# Tuning a nanobody against the chaperone Skp

The target is the molecular chaperone Skp from Bacteroidota, possibly just one domain of it: MCIFPTNHFEIINAKKYLTMKKIILGLMVLSFQVGVAQKLAYIETDKIVEDMPEFQKANDEIDTQVKQWESEVEAKFQAVEQLYQEYVKNEPTFSREEKKAKQDEIFEVEKEAKDFREQIFGNEGQLKQLQETKIKPLQEKINAAAEKVGKENGYDYVFEKSPESSWIYTNPEHNISELVKAELGLNE

The starting nanobody, numbered sequentially like the target: QVQLVESGGGLVQAGGSLRLSCAASRSDIRIYLMGWYRQAPGKQRELVADIFRNGIAFYADSVKGRFTIARDNAKNTAYLQMNSLKPEDTAVYYCNARKISFRGFELWGQGTQVTVSS

Backbone model:
Amino acid sequence: MCIFPTNHFEIINAKKYLTMKKIILGLMVLSFQVGVAQKLAYIETDKIVEDMPEFQKANDEIDTQVKQWESEVEAKFQAVEQLYQEYVKNEPTFSREEKKAKQDEIFEVEKEAKDFREQIFGNEGQLKQLQETKIKPLQEKINAAAEKVGKENGYDYVFEKSPESSWIYTNPEHNISELVKAELGLNE
Amino acid sequence: QVQLVESGGGLVQAGGSLRLSCAASRSDIRIYLMGWYRQAPGKQRELVADIFRNGIAFYADSVKGRFTIARDNAKNTAYLQMNSLKPEDTAVYYCNARKISFRGFELWGQGTQVTVSS
């Protein structure tokens, strides 16, 4: 038992240990206080919009218009098929000039049908524009409500979580969708 | 999240047949315009066939008479039956779904390789 701990070397080492312990503790406290706390929230716009009274009406209007467009596309391609069947049936009786004229007619009617389909259902077509027109006023109401709720609750950012986005994890306590619904008058 | 899962691609000899399947998860394909597109190396992606919600199908001229698109709403799956395959049919084939409701969006599968050898 060689523990006469008051020799000069052990006292010096104890002071260095305490000094290092204070430095480590100070660094740990600084680490906890260095972070910039940004308050982040998100909303689930689809769930909010589904509770809005305007949602069902807008959906019904889009569905009605799309059914009409689908029927028009069908009618145009049925007309192409009918012309083609009549051509095949009567081709043996056509002159060279008559064959060419009928082929040109079929080509033009088919082009009209393809162009109409693209005009409606294409990437920049009328369906996409109709959907955007119907959603825009509801989205604007939700955005305004989300901005107000975010400001009142001290959030720095409010993000939209959608079915197309790829958030791996979102903390439910940062979901302000119910607060936004209350602001819009959609909750009890 | 809605996903499209393609299957049925592979290597086949000219004149052979393949059947591509596109299964949708977590959504009913009844609300979608379903389609197949293809992209050969160095070319733009092109429509091969699509099928409307009412069952009317449209085909590119290059495949008409050889390919058949179908939808099976009960199995939540779209199909592309490819017969009389030619080397020029070699491409990556993509399933596409366009939602036709209030908040419409477009989904793409990851693609399946179809290779037709001479």

All structures and binding outcomes here come from computed models of the complex, not from measurements.

1. Does combining F52L, I56L, F102Y and R103N raise, lower or preserve binding? Binder F52 rests on Skp's E70, R117 and F121, and I56 on its E74. Binder F102 nestles among target residues including V49, F55 and I135, while R103 pairs with Skp's D46 and E160. Predicted binding is preserved, and the starting design remains the current lead. Binder Y102 keeps only Skp's F55 and I135, and N103 loses the salt bridges, but gains elsewhere, such as L56 reaching Skp's V73, may compensate.

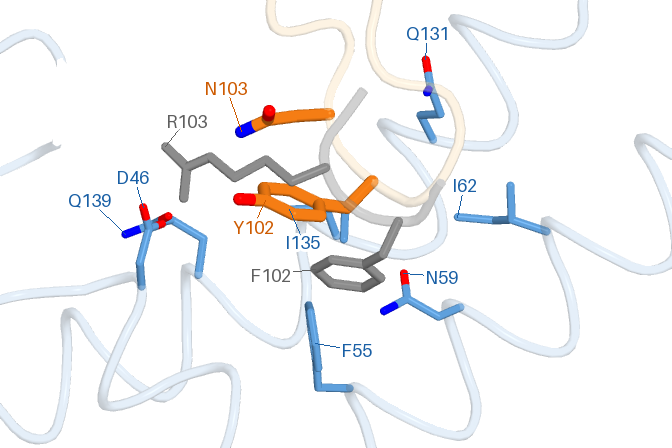
F102Y and R103N near target D46, F55 and I135, with old side chains gray, new ones orange and target residues blue. These views use one predicted model apiece and draw its polar contacts as dashes; the description keeps to bonds found in a majority of the models.

2. Can you order K99N, at a residue whose backbone hydrogen-bonds to target Q131, without losing binding? Yes, binding is expected to hold steady, though the mutation isn't kept. The bond survives, presumably because it doesn't need the side chain.

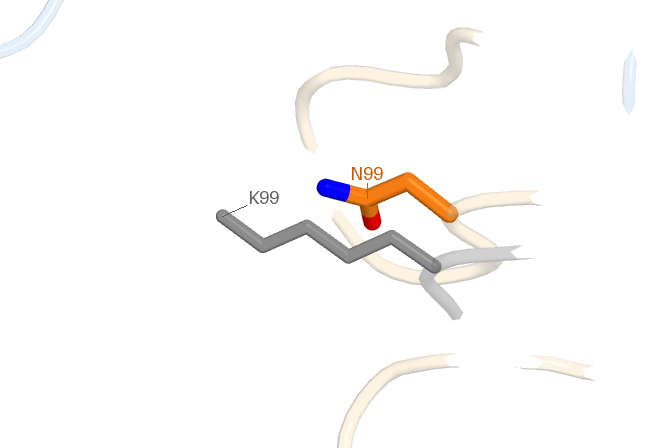
K99N, with no target residue close enough to draw.

3. Does D50W, which replaces the salt-bridge partner of target R117, improve the fit? No, predicted binding worsens sharply. The mutant has no reliable placement on Skp, probably because a charge pair is lost, a bulky ring intrudes, or both.

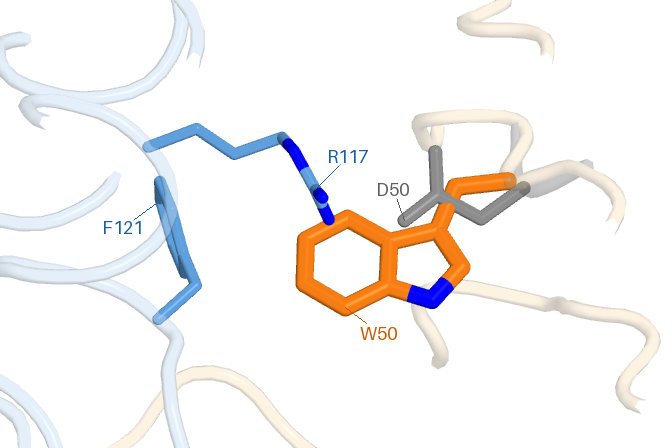
D50W overlaid on the current lead's pose, beside target R117 and F121.

4. True or false: F52K, replacing the ring against target E70, R117 and F121, would boost affinity? False; predicted affinity falls steeply. No convincing complex forms. Lysine might pair with Skp's E70, but it likely suits the oily F121 and positive R117 poorly.

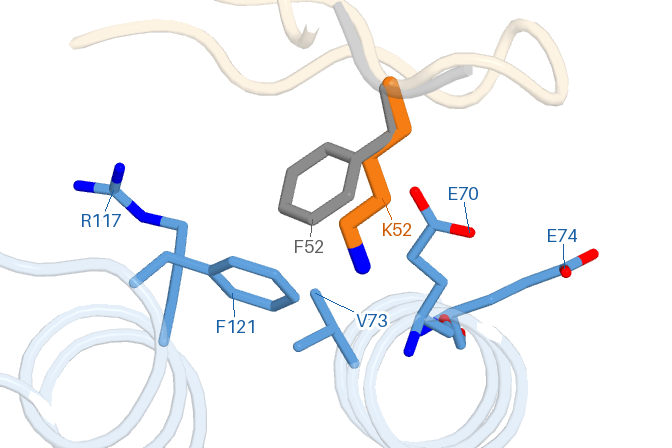
F52K overlaid on the current lead's pose, near target E70, R117 and F121.

5. What verdict describes the predicted effect of F52Y, N54D, R98S and G104T? Besides changing that same ring, they replace binder R98, which hydrogen-bonds to the backbone of Skp's F121, and binder N54 and G104, which only graze the target. Decline. The binding geometry becomes uncertain, and no single mutation can be blamed.

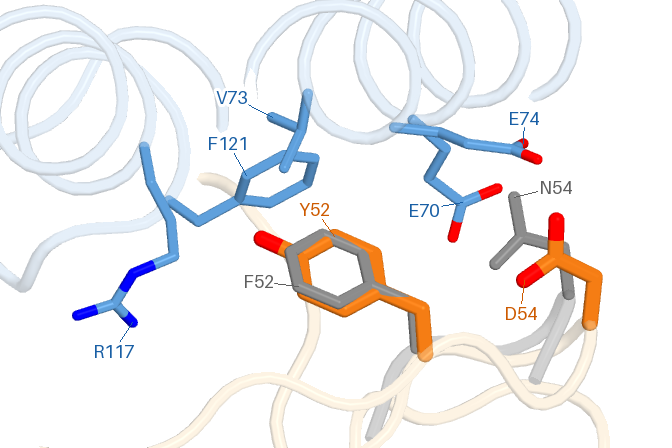
F52Y and N54D overlaid on the current lead's pose, near target E70, E74 and F121.

6. Does F58W, enlarging the ring that lies against target F77, K114 and R117, raise, lower or preserve binding? It lowers predicted binding. The model is too uncertain to read contacts from, but tryptophan may be too large for this spot.

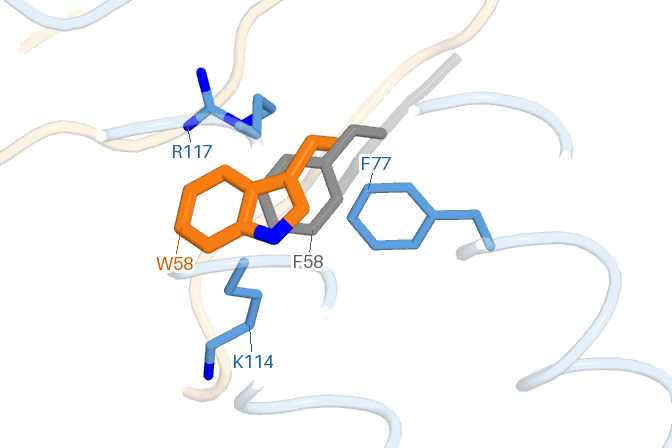
F58W beside target F77, K114 and R117.

7. Is it safe to order F52L alone, giving up the ring on target E70, R117 and F121? Yes, binding is predicted to improve, and this mutant becomes the current lead. Leucine keeps Skp's R117 and F121 and trades E70 for V73, while binder L33 now meets F121 too. A compact hydrophobic side chain seems to settle better into this patch.

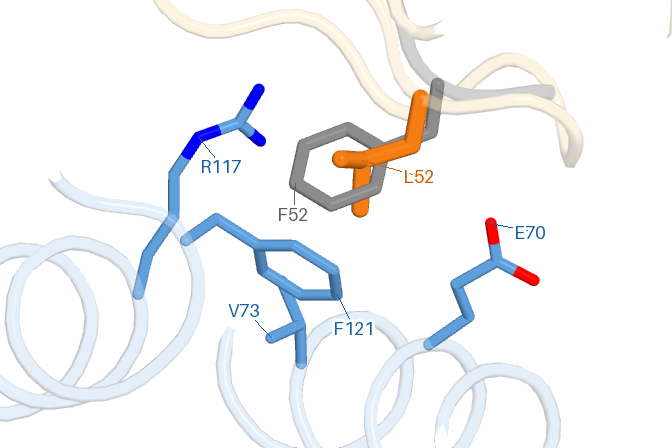
F52L among target E70, V73, R117 and F121.

8. Do L52Y, R53A, I56Y and F102H improve complementarity? Binder L52 touches Skp's V73, R117 and F121, R53 pairs with its D63 and E70, I56 leans on its E74, and F102 fills its hydrophobic patch around F55. No, modelled binding is far worse. No dependable arrangement emerges. Lost salt bridges, added bulk and a more polar ring at binder position 102 could all contribute.

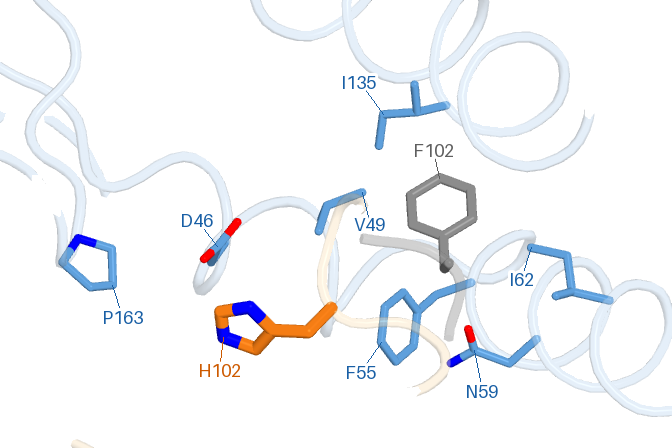
F102H overlaid on the current lead's pose, near target V49, F55 and I135.

9. True or false: F58D, swapping a ring now resting on target K114 and R117 for an acid, would boost affinity? True, predicted affinity rises, and the current lead takes on F58D. The aspartate forms a salt bridge with Skp's K114, which binder D61 gives up, and touches Skp's F77 and R117. The binder backbone also gains hydrogen bonds to K114 and R117 on the target. A small polar residue may let this strand sit closer to the positive patch.

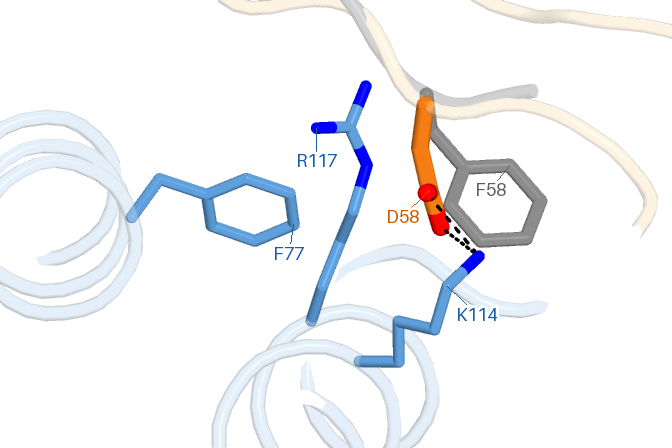
F58D beside target F77, K114 and R117.

10. What is predicted for I51P, R98S, S101N and F102L? Binder I51 just brushes Skp's R117, R98 bonds to its F121 backbone, the S101 backbone bonds to its Q131, and F102 occupies its F55 patch. Decline, and a large one. The nanobody finds no clear position. Proline may distort its strand, or leucine may underfill the patch, but the effects can't be separated.

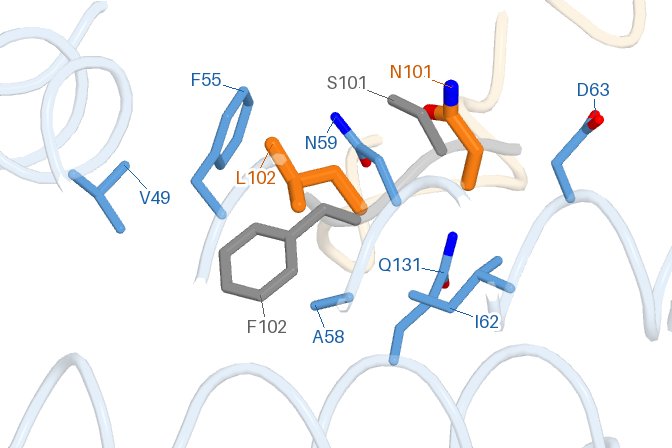
F102L and S101N overlaid on the current lead's pose, near target F55, N59 and Q131.

11. Which way does binding move with I51F, Y59P, S101A and F102L? Binder I51, S101 and F102 start with the contacts just described, and the backbone of Y59 hydrogen-bonds to target K114. Predicted binding drops a long way, leaving no trustworthy complex. This mutant shares F102L with the previous one, but both also add a proline and alter binder I51, so the cause stays open.

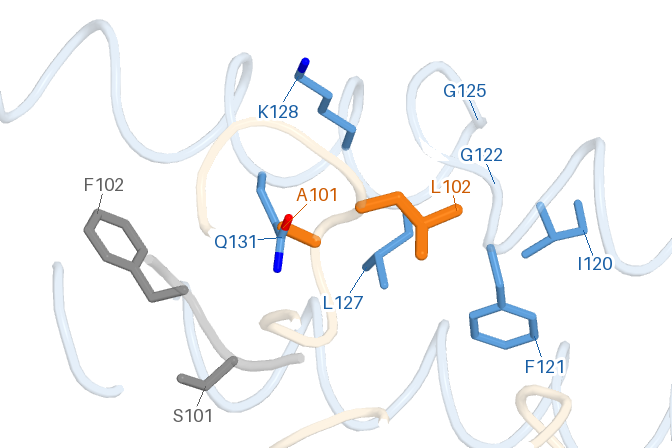
F102L and S101A overlaid on the current lead's pose, with target F121, L127 and Q131 drawn.

12. Can you order L52T without worry, given that the leucine sits on target V73, R117 and F121? No, binding is expected to drop severely. The model cannot place this mutant reliably. Threonine is probably too short and polar here, which fits lysine's poor showing and the better results with leucine and phenylalanine.

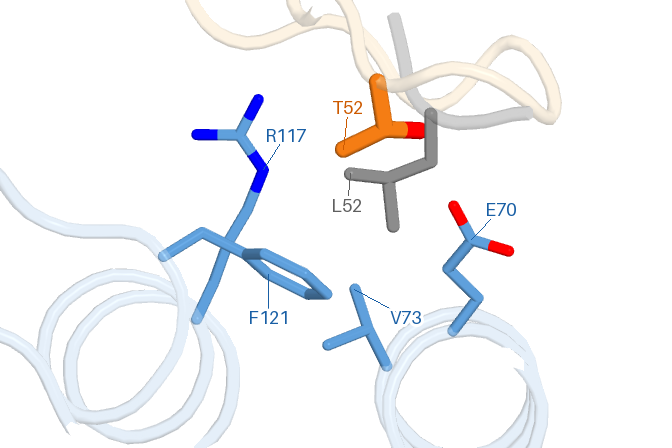
L52T overlaid on the current lead's pose, near target V73, R117 and F121.

13. Does S101Q improve the fit where the serine's backbone bonds to target Q131? No, computed binding is about the same, and the current lead keeps its serine. Glutamine retains the bond and reaches Skp's N59, while binder I100 slips off Skp's L127, perhaps an even trade.

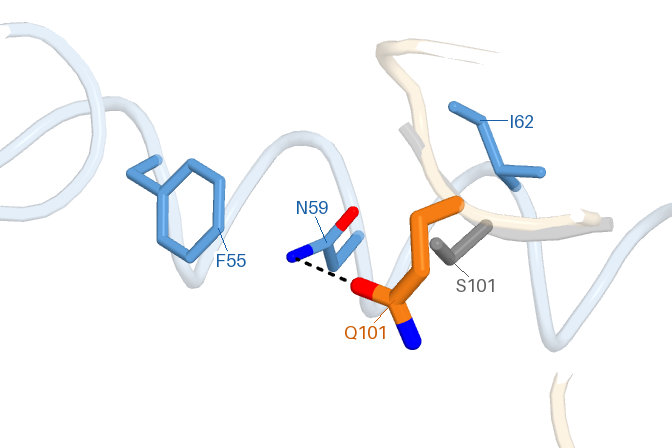
S101Q near target F55, N59 and I62.

14. True or false: I56S, D58N, I100N and F102Y together would boost affinity? Binder I56 lies on Skp's E74 and F77, D58 pairs with its K114, I100 touches its V66 and L127, and F102 sits in its F55 patch. True, predicted affinity goes up, and all four carry forward. The nanobody shifts, with Y102 keeping Skp's V49 and F55 and reaching its T45, Q139 and I142. Binder S56 and N100 hydrogen-bond to target R117 and N59 respectively, and binder R30 and Y32 arrive at target D63. Binder N58 loses the salt bridge, so that pair appears dispensable here. The gain may come from the new seating as a whole.

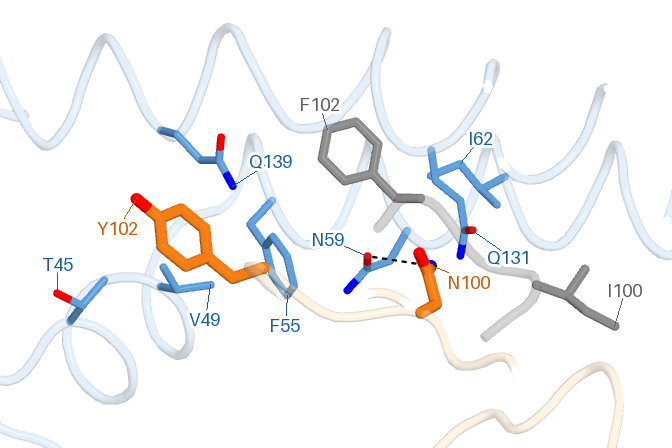
F102Y and I100N near target T45, F55, N59 and Q139, with the old binder overlaid on the new pose.

15. Which word sums up the prediction for S56A, A57T, N100K and Y102A? Binder S56 and N100 bond to Skp's R117 and N59, A57 skims its R117, and Y102 spans its F55 patch. Decline. Binder A56 lacks the side-chain hydrogen bond, K100 merely touches Skp's N59, and A102 no longer reaches its T45 or I142. Binder R53 also loses its salt bridge to target D63. Any of these losses could matter.

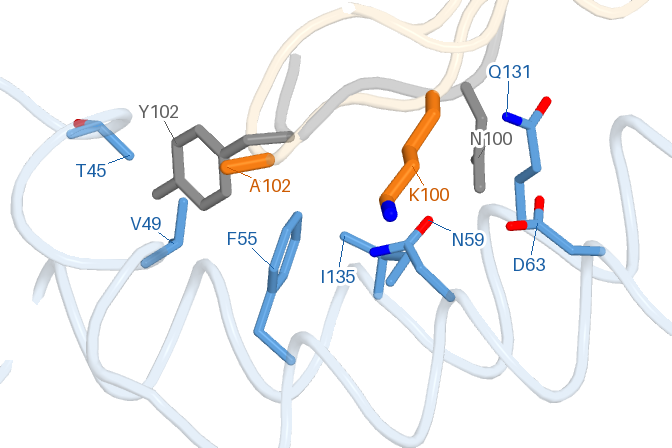
Y102A and N100K near target T45, V49, F55 and N59.

16. Does I51W, at a residue that hardly contacts target R117, raise, lower or preserve binding? It lowers predicted binding greatly, with no credible docked structure. The contacts don't explain this. The position usually points into a nanobody's core, so tryptophan may disturb the fold.

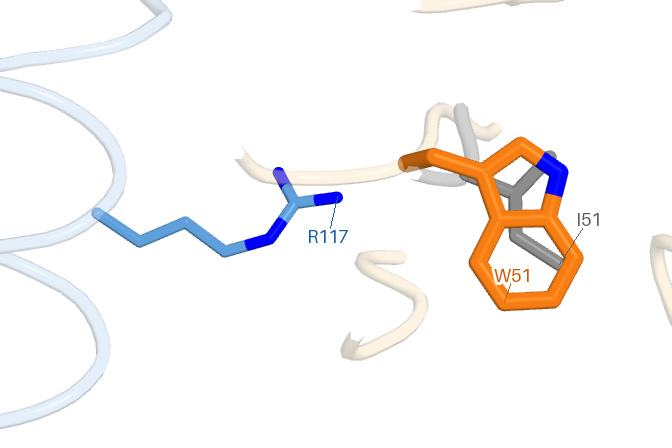
I51W overlaid on the current lead's pose, beside target R117.

17. Can you order L33I, R98L, S101G and R103N without losing binding? Binder L33, R98 and S101 now make only glancing contacts, while R103 forms a salt bridge with target E160. Yes, binding is predicted to improve, and this mutant becomes the current lead. Binder I33 rests on Skp's F121, L98 on its L127 and K128, the G101 backbone bonds to its N59, and N103 hydrogen-bonds to its E160. Binder E106 also pairs with target K128. Removing a positive charge near that lysine plausibly helps, though no mutant tests this alone.

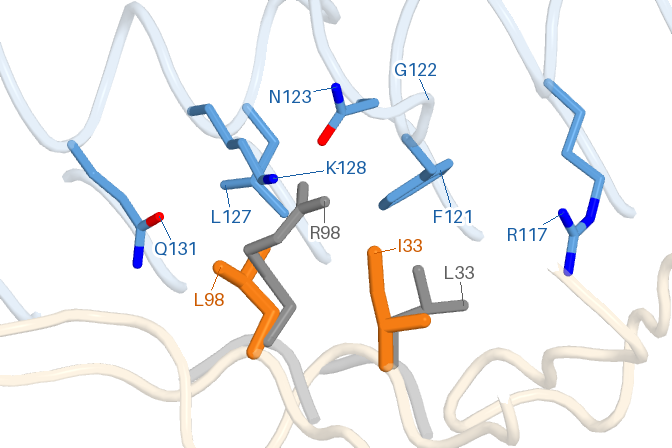
R98L and L33I near target F121, L127 and K128.

That mutant is the best overall, with predicted binding far better than the starting design's: QVQLVESGGGLVQAGGSLRLSCAASRSDIRIYIMGWYRQAPGKQRELVADILRNGSANYADSVKGRFTIARDNAKNTAYLQMNSLKPEDTAVYYCNALKNGYNGFELWGQGTQVTVSS

It carries L33I, F52L, I56S, F58N, R98L, I100N, S101G, F102Y and R103N, and its interface is modelled with confidence.

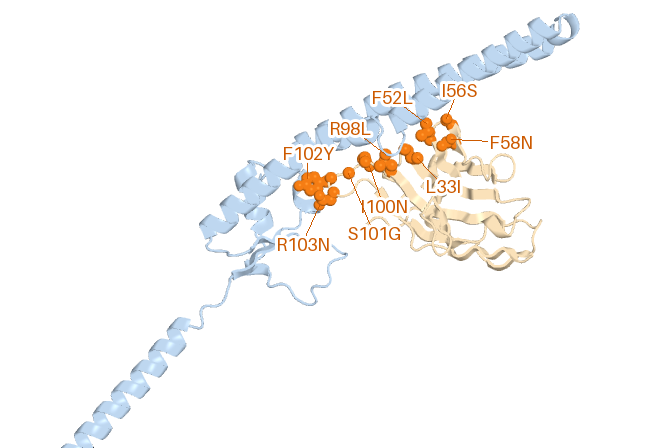
The final complex, with the target pale blue, the binder pale orange and side chains that differ from the start as orange spheres.

So what does Skp want from a binder? The predictions favor two hydrophobic anchors. One is leucine at binder position 52, joined by I33, against target F121. The other is a large aromatic residue at binder position 102, against target V49 and F55. Every lead has phenylalanine or tyrosine there, although alternatives appear only alongside other mutations.

Around these anchors, the predictions favor matched charges: binder D50 with target R117, binder R53 with target D63 and E70, and binder E106 with target K128. Small polar residues suit binder positions 56 and 58, near Skp's R117, and leucine at 98 sits well against its L127 and K128. Binder positions 99 and 101 bond through the backbone and tolerate some variety.

The models argue against lysine or threonine at binder position 52, and against tryptophan at 50, 51 or 58. With less certainty, they also discourage prolines at 51 and 59 and smaller side chains at 102.